The target is the reverse transcriptase zinc-binding domain-containing protein from Suillineae.

Target sequence: MALRTRHAPLHHHLHRIGKVPSPHCPHCPDTNETVPHLLLDCPSYRRDRHALTAALGRKASSLPFLLSDPLATQPLVRFLNATGRFRKTFGEIPIPRPLPDQRR

Starting binder: SEEEAELRLLPTLIRFRSALHRINARDPSPSIKKILRLHREAMKEFPKISFPEQLRLMLRAADRAKEIADDSDDRRLKRVVAKARARIEAIAAQ

A model of the two together, with the target as the first chain:
């Protein structure tokens, strides 16, 4: 039963694996898909996150750094594209030119 | 609807930041550096506040970015800022 009254985002319920209709993480039971979950925690993106960590070191675990620092921009864009999470909605995000020391 | 808006806001902001960096790398100017600083400061606060506050913060930042871009002669900067502002407004209307 798609409860039309309190679950307007229930259009995701056909593919759900948890209890919260939306914005539930499609890969994690009982976990909401939040910005911290996507960037830091979701195990389905572990390989992609490893690449982010290889580029940024321990700063890859800092939300303020990922979201604001210019050094994080290219690695973060590459991460979001690699996950494919937003490809259908937003397409690929154009990758900016690397800052010095990020090409490695 | 709020949940859907939260999922759309992050990639919208990162797409905007990526576009600003691409312009700055090619044709830096005081206007784009000011917009980049404005965006960076807003994004520092982003993870510390709730989604309604995030949306309000980013709408205000987008309005300021538009004012800065409109004062420049950079057509590409104007287009990128207008597009980002429209996307954030559309998310807020959900």
């Amino acid at each position: 039963m798609a409860l039309r009254t309190r679950h307007a985002p229930l259009h995701h319920h056909l593919h759900r694996i948890g209890k919260v209709p939306s914005p539930h993480c499609p890969h994690c039971p009982d976990t909401n898909e939040t910005v911290p979950h996507l960037l830091l925690d979701c195990p389905s993106y572990r390989r992609d996150r490893h690449a982010l960590t290889a580029a940024l070191g321990r700063k890859a675990s800092s939300l303020p750094f990922l979201l604001s620092d210019p050094l994080a921009t290219q690695p973060l864009v590459r991460f979001l594209n690699a996950t494919g999470r937003f490809r259908k909605t937003f397409g690929e995000i154009p990758i900016p030119r690397p800052l010095p020391d990020q090409r490695r | 609807s709020e949940e859907e808006a939260e999922l759309r806001l992050l990639p919208t902001l990162i797409r905007f930041r990526s576009a600003l960096h691409r312009i700055n790398a090619r044709d830096p100017s005081p206007s784009i550096k000011k917009i980049l600083r404005l965006h960076r400061e807003a994004m520092k606060e982003f993870p510390k506040i709730s989604f309604p506050e995030q949306l309000r913060l980013m709408l205000r930042a987008a309005d300021r970015a538009k004012e800065i871009a409109d004062d420049s002669d950079d057509r590409r900067l104007k287009r990128v800022v207008a597009k980002a502002r429209a996307r954030i407004e559309a998310i807020a209307a959900q």

All structures and effects on binding described here are computational predictions, not measurements.

## Step 1: Leu7Ala

The starting binder is the first template, the design against which a swap is judged. Its Leu7, in helix 1, rests against target Glu33. In the Leu7Ala variant, predicted recognition of the target is far poorer. No reliable pose emerges, which suggests that a methyl group is too small for this site.

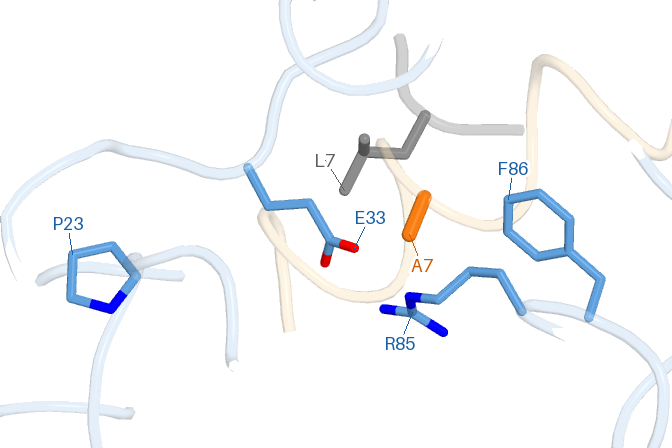
Leu7Ala near target Pro23, Glu33, Arg85 and Phe86, with the old side chain gray, the new one orange and target residues blue. Throughout, dashed lines are the polar contacts of just the one model drawn; a bond that most other predictions lack is treated as absent in the text.

## Step 2: Arg17Phe+Ser18Asn+Arg22Lys+Phe46Leu

Binder Arg17 hydrogen-bonds to target Thr73 and the backbone of Leu66 and Leu67. Binder Ser18 and Arg22 bond to the backbone of target Pro94 and Ile95, respectively, while binder Phe46 grazes target Leu67. Predicted affinity falls sharply, and the complex cannot be placed with confidence. Phenylalanine cannot donate arginine's hydrogen bonds, a plausible cause, though no swap is tested alone.

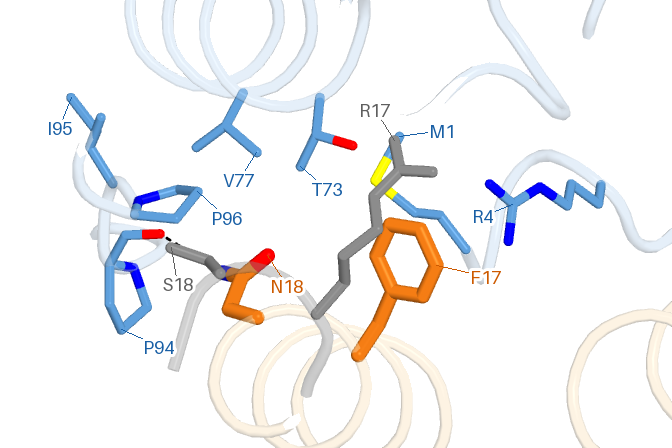
Arg17Phe and Ser18Asn with target Thr73, Val77 and Pro94 to Pro96.

## Step 3: Ala25Glu

Binder Ala25, in helix 1, touches target Arg97. With glutamate here, the modelled interaction is about preserved, and the template stands. Glu25 still meets target Arg97, while binder Arg22 loses its backbone bond to target Ile95. Pairing opposite charges apparently earns little at this spot.

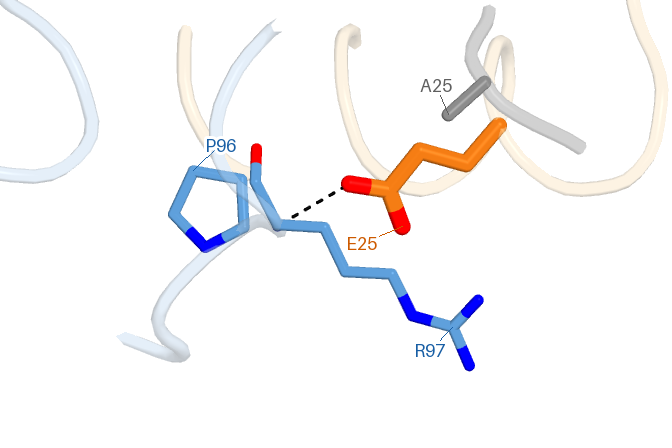
Ala25Glu beside target Pro96 and Arg97.

## Step 4: Pro47Phe

Pro47, in binder helix 2, nestles against target Leu63, Pro64 and Leu67. The variant is predicted to bind less strongly than the template. Phe47 retains target Pro64 and Leu67 but loses Leu63, and binder Arg22 again releases target Ile95. The compact proline ring probably fits this nonpolar patch better than a projecting aromatic one.

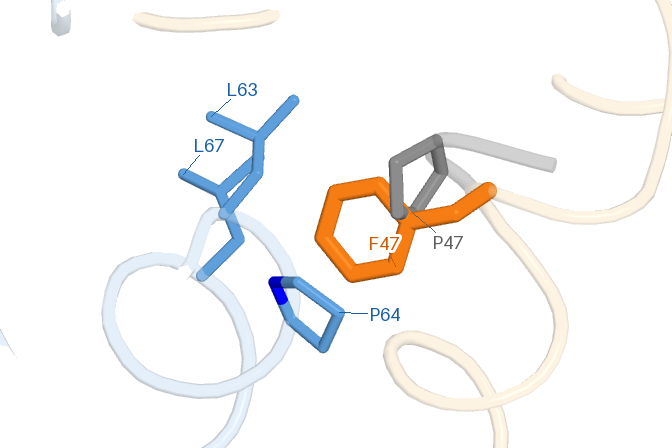
Pro47Phe against target Leu63, Pro64 and Leu67.

## Step 5: Leu10Tyr+Pro47Leu

Binder Leu10 lies against target Val35, and binder Pro47 occupies the patch just described. Computed recognition is much poorer than in the template, with no dependable pose. Both swaps enlarge a side chain at a nonpolar contact, so crowding at either could be responsible.

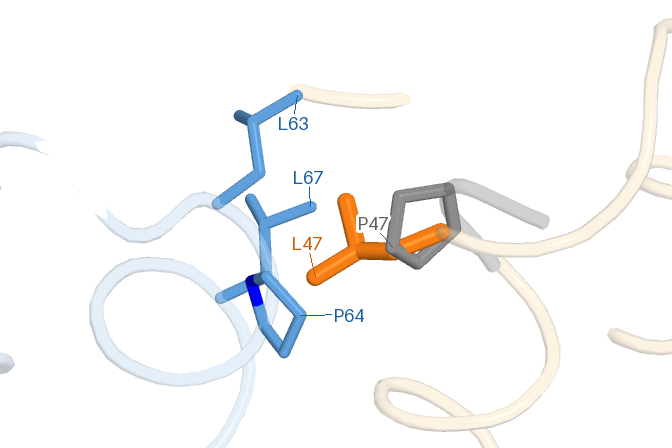
Pro47Leu, laid onto the template's pose, with target Leu63, Pro64 and Leu67.

## Step 6: Leu10Val+Arg15Ser+Ser18Arg+Ala25Pro

In helix 1, Leu10 meets target Val35, Arg15 bonds to the backbone of target Phe90 and Glu92, Ser18 bonds to target Pro94, and Ala25 touches target Arg97. Predicted affinity drops steeply, and no convincing complex forms. Proline may disturb the helix and arginine may overfill position 18, but these effects cannot be separated from the other swaps.

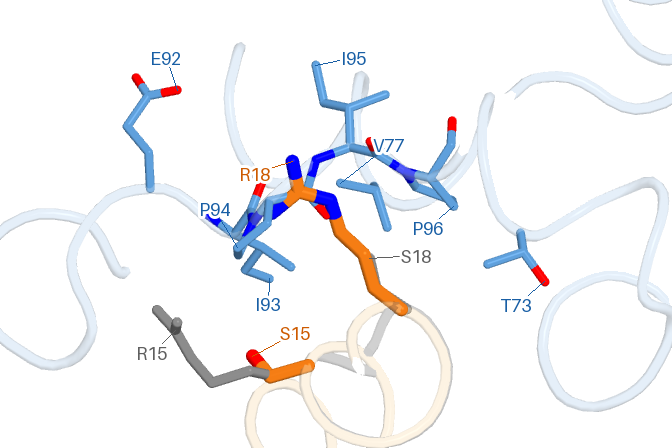
Ser18Arg and Arg15Ser, laid onto the template's pose, with target Thr73, Val77 and Glu92 to Pro96.

## Step 7: Leu7Ile

Binder Leu7, which touches target Glu33, is exchanged for its isomer. The modelled interaction is greatly strengthened, and this variant becomes the template. Ile7 contacts target Glu33, Thr34, Val35, Leu38 and Phe86. Elsewhere, binder Glu6 gains a hydrogen bond to target Ser22, and binder Phe51 and Leu55 reach target Ile17 and Leu14, respectively, although binder Ala25 leaves target Arg97. Since size is unchanged, the gain likely comes from shape: branching next to the backbone seems to suit this largely hydrophobic pocket.

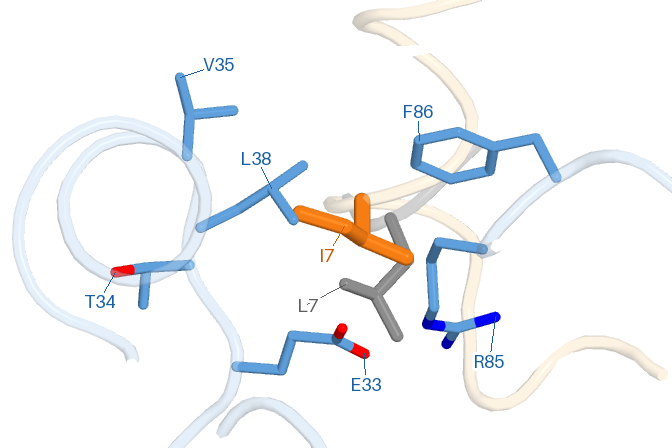
Leu7Ile, with the old binder laid onto the new pose, among target Glu33, Thr34, Val35, Leu38 and Phe86.

## Step 8: Arg85His

Arg85, in binder helix 4, sits near the like charge of target Arg6. The histidine variant is expected to bind far less strongly than the template. His85 only brushes target Arg6, and the binder's C-terminal backbone gains bonds to target His13, while binder Arg8 and Arg22 lose their holds on target Phe90 and Ile95. Easing a repulsion would ordinarily help, and the contacts do not clearly explain so large a decline.

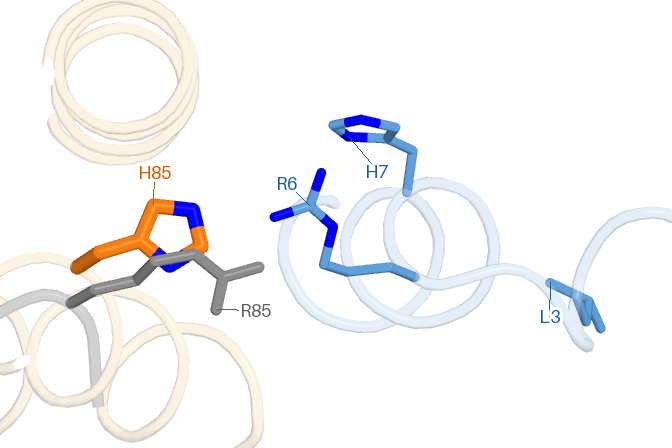
Arg85His near target Leu3, Arg6 and His7.

## Step 9: Ile7Val

Binder Ile7 fills the pocket around target Val35, Leu38 and Phe86. With valine, predicted recognition is far poorer than in the template. Val7 keeps target Glu33 and Phe86 but no longer reaches Thr34, Val35 or Leu38. Branching alone appears insufficient without isoleucine's extra carbon.

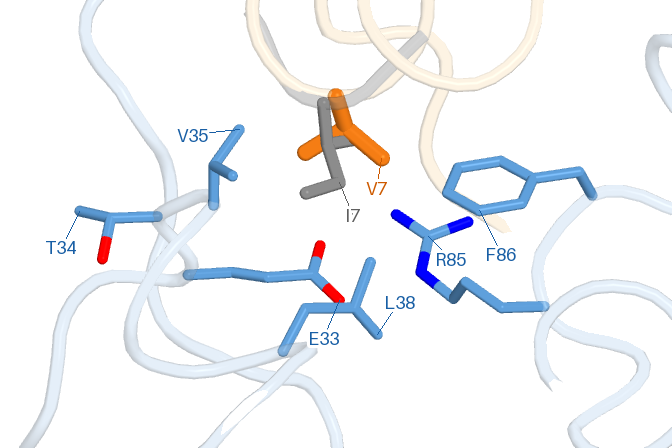
Ile7Val among target Glu33, Thr34, Val35, Leu38 and Phe86.

## Step 10: His21Phe+Phe46Leu

Binder His21 leans on target Thr73, and binder Phe46 lies at the fringe of target Leu67. Computed affinity decreases greatly, leaving no trustworthy pose. Position 21 may need a polar group beside the threonine, or Phe46 may support the binder's fold. Phe46Leu also appears in step 2, but never alone.

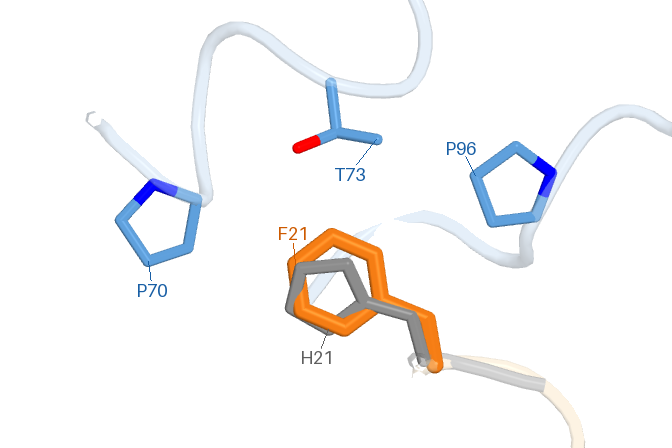
His21Phe, laid onto the template's pose, with target Pro70, Thr73 and Pro96.

## Step 11: Arg15Asn+Arg85Asp

Binder Arg15 bonds to the backbone of target Phe90 and Glu92 and lies on Ile93; binder Arg85 faces target Arg6. The predicted interaction is roughly preserved, so the template is retained. Asn15 merely skims the target loop, and Asp85 has no lasting partner. The pose shifts, bringing binder Leu10 onto target Leu80 and binder Pro11 onto target Ile93 as other contacts lapse. Neither arginine seems indispensable, though the swaps could offset each other.

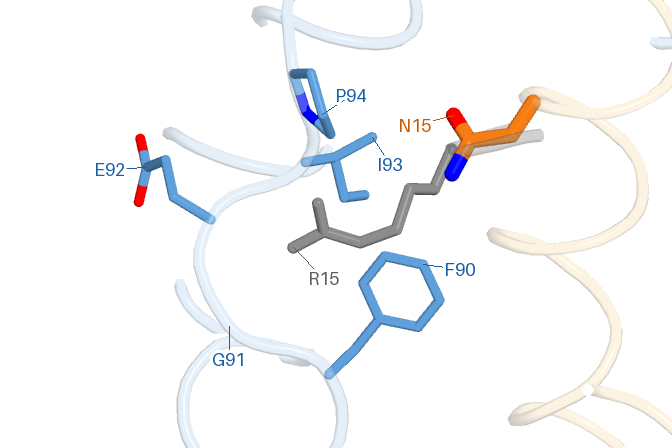
Arg15Asn beside target Phe90 to Pro94.

## Step 12: Pro11Gly+Arg17Met+Met43Ala+Glu89Arg

Binder Pro11 sits on target Phe86 and Phe90, and binder Arg17 bonds to target Leu66, Leu67 and Thr73. Binder Met43 covers target Leu67 and Ser68, while binder Glu89 grazes target His7. The variant is predicted to bind much less strongly. Gly11 scarcely meets the aromatic rings, Met17 touches target Ser68 without hydrogen bonding, Ala43 touches target Pro64, and Arg89 finds no steady partner. In the shifted pose, binder Ile7 loses target Glu33 to Val35. Lost packing and lost hydrogen bonds probably both contribute.

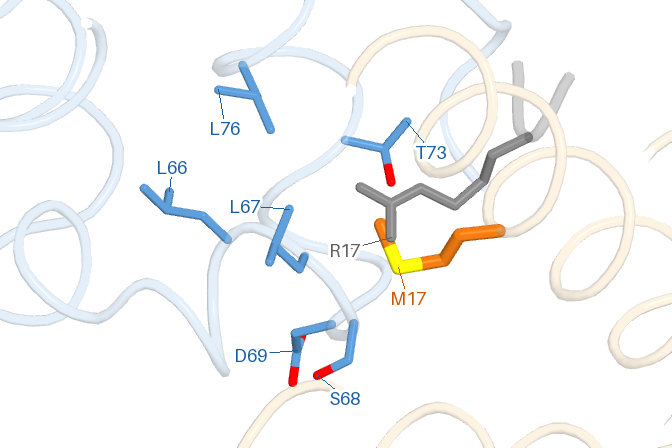
Arg17Met with target Leu66 to Asp69, Thr73 and Leu76.

## Step 13: Ile14Val+Leu55Glu

Binder Ile14 presses on target Leu76 and Leu80; Leu55, in binder helix 3, meets target Leu14 and Ile17. Predicted recognition improves, and both swaps enter the template. Val14 keeps both leucines and adds target Ile93, whereas Glu55 makes no stable contact. Binder Glu6 trades target Ser22 for a backbone bond to Val35, and binder Leu10 gains target Leu80. The smaller valine may let helix 1 seat better, although neither swap can be credited alone.

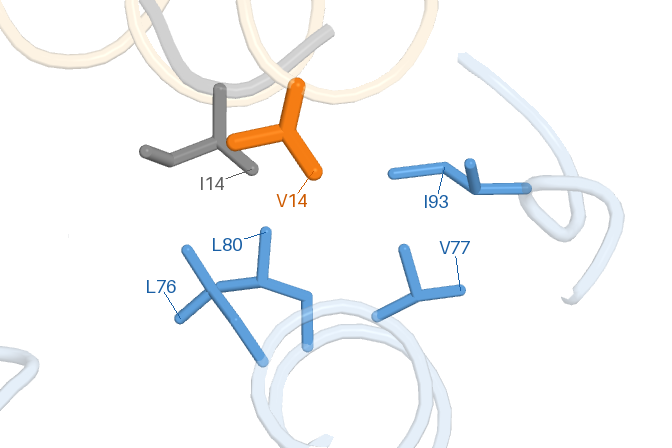
Ile14Val among target Leu76, Val77, Leu80 and Ile93.

## Step 14: Pro47Phe

In the updated template, binder Pro47 still contacts target Leu63, Pro64 and Leu67. With phenylalanine, computed affinity is greatly reduced, and the pose becomes uncertain. The direction agrees with step 4, supporting the inference that this patch accommodates bulk poorly.

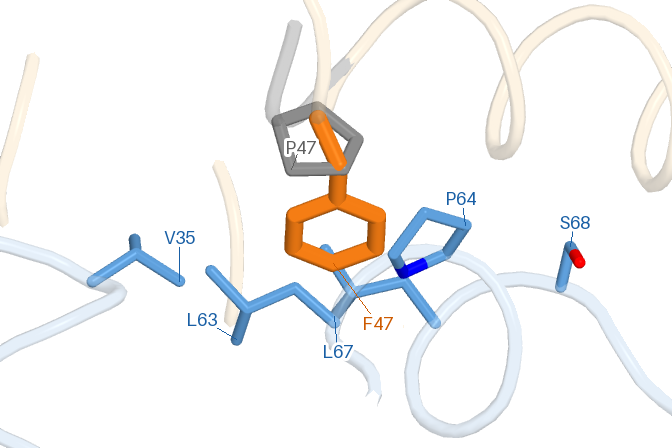
Pro47Phe, laid onto the template's pose, with target Leu63, Pro64, Leu67 and Ser68.

## Step 15: Leu13Gln

Binder Leu13, in helix 1, has no persistent contact with the target. The modelled interaction is severely weakened, and no reliable pose is found. Direct contacts do not explain this; the leucine may help hold the binder's helices together, a task ill suited to polar glutamine.

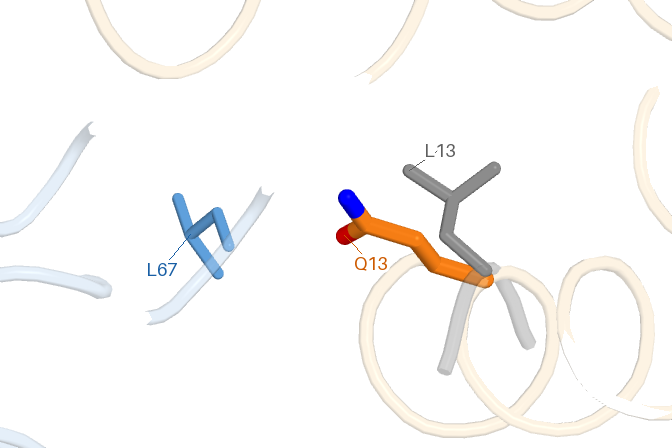
Leu13Gln, laid onto the template's pose, near target Leu67.

## Step 16: Glu3Asp+Pro47His+Ala92Val+Gln94Asn

Binder Glu3 touches target Pro23, and binder Pro47 holds its nonpolar patch. Binder Ala92 brushes target Arg4, while binder Gln94 has no regular partner. The variant is expected to bind less strongly than the template. Asp3 and Val92 lack steady contacts, Asn94 grazes target Arg16, and His47 keeps target Leu63 and Pro64 but loses Leu67. Replacing Pro47 is a likely contributor, given the earlier steps, though the shorter Asp3 may also matter.

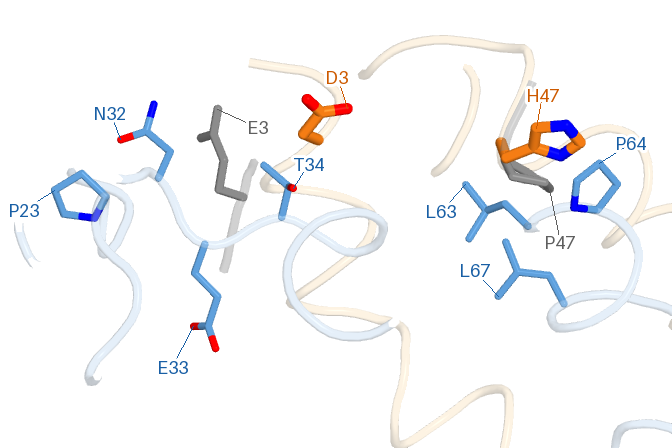
Pro47His and Glu3Asp with target Leu63, Pro64, Leu67, Pro23 and Asn32 to Thr34.

## Step 17: Glu6Met+Met43Tyr

Binder Glu6 bonds to the backbone of target Val35, and binder Met43 lies over target Leu67 and Ser68. Predicted recognition is far poorer than in the template. Met6 still touches target Val35 but forms no hydrogen bond, and Tyr43 retains only target Ser68. Either the missing carboxylate or the exchange of a flexible chain for a rigid ring could account for the decline.

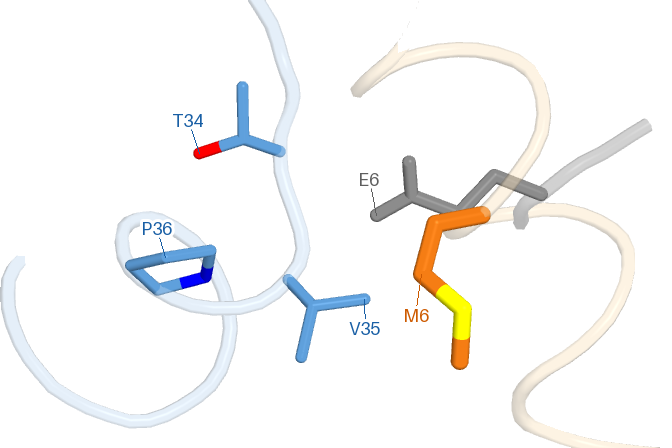
Glu6Met beside target Thr34, Val35 and Pro36.

## Step 18: Ile7Ala

Binder Ile7 now contacts target Glu33, Thr34, Val35 and Phe86. With alanine, computed affinity falls steeply, and the binder has no well-defined placement. As in steps 1 and 9, a smaller side chain probably leaves the pocket underfilled.

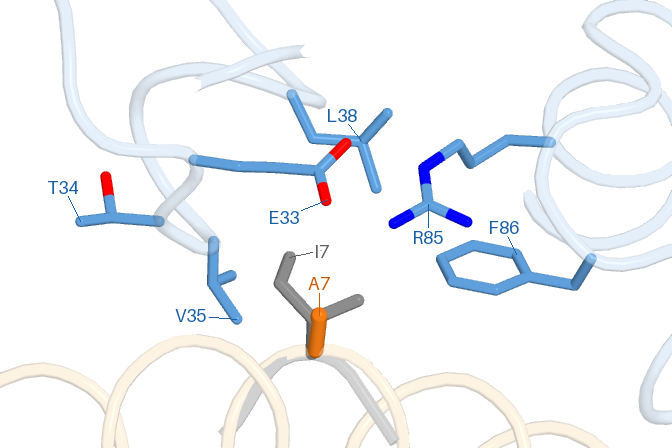
Ile7Ala among target Glu33, Thr34, Val35, Leu38 and Phe86.

## Step 19: Arg17Lys+Ser18Ala+His21Gln+Arg22Leu

Binder Arg17 bonds to the target's Leu67 backbone and to Thr73, which also bonds to binder His21. Binder Ser18 bonds to the backbone of target Pro94, and binder Arg22 lies along target Pro94 and Pro96. The predicted interaction is strengthened, and all four swaps are kept. Lys17 bonds to the backbone of target Leu66, Leu67 and Asp69 as well as to Thr73. Gln21 preserves histidine's contacts with target Pro70 and Thr73, Ala18 rests on target Pro96, and Leu22 has no steady contact. Lysine's compact ammonium group plausibly suits the clustered carbonyls at the end of a target helix, though its share of the gain is not isolated.

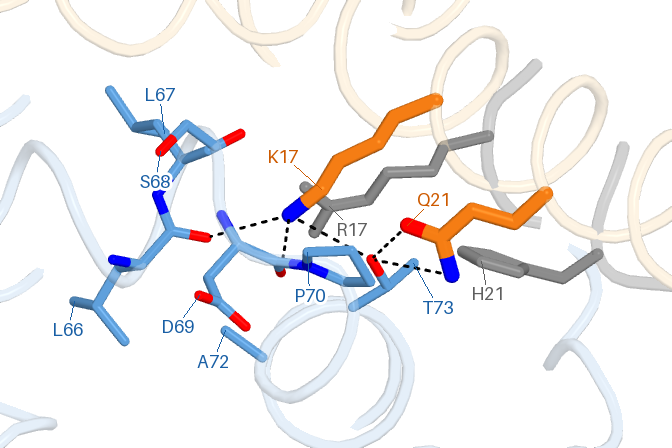
Arg17Lys and His21Gln with target Leu66 to Pro70, Ala72 and Thr73.

## What the predictions favor

The best design carries Leu7Ile+Ile14Val+Arg17Lys+Ser18Ala+His21Gln+Arg22Leu+Leu55Glu. It has a confidently modelled interface and is predicted to bind far better than the starting binder.

Final binder: SEEEAEIRLLPTLVRFKAALQLINARDPSPSIKKILRLHREAMKEFPKISFPEQERLMLRAADRAKEIADDSDDRRLKRVVAKARARIEAIAAQ

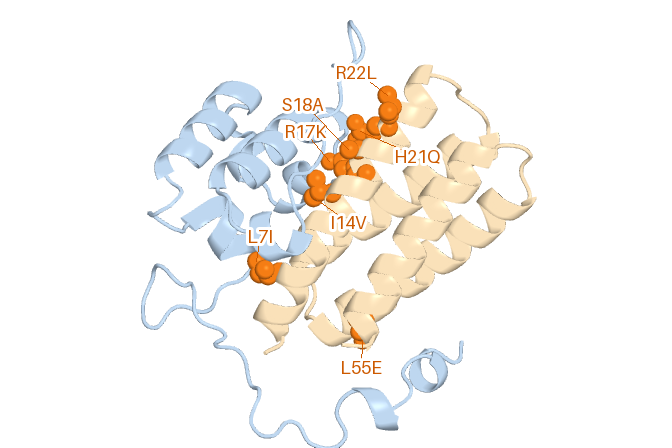
The final complex, with the target pale blue, the binder pale orange and side chains that differ from the start as orange spheres.

The predictions favor a closely fitted nonpolar face on binder helix 1. The clearest preference is isoleucine at position 7, against target Val35, Leu38 and Phe86. Binder Leu10, Pro11 and Val14 extend this face across target Leu76, Leu80, Phe86, Phe90 and Ile93. On helix 2, compact Pro47 and flexible Met43 cover the patch around target Leu67.

Polar residues flank the nonpolar face, although their support comes only from combined swaps. The models favor glutamate at binder position 6 for the target's Val35 backbone, lysine at 17 for the carbonyls of target Leu66, Leu67 and Asp69, and a hydrogen-bonding side chain such as glutamine at 21 for target Thr73. A small residue at 18 fits against target Pro96.

The predictions argue against shrinking binder position 7, enlarging 47, placing glutamine at 13 or histidine at 85 and, more tentatively, making 6, 17 or 21 nonpolar.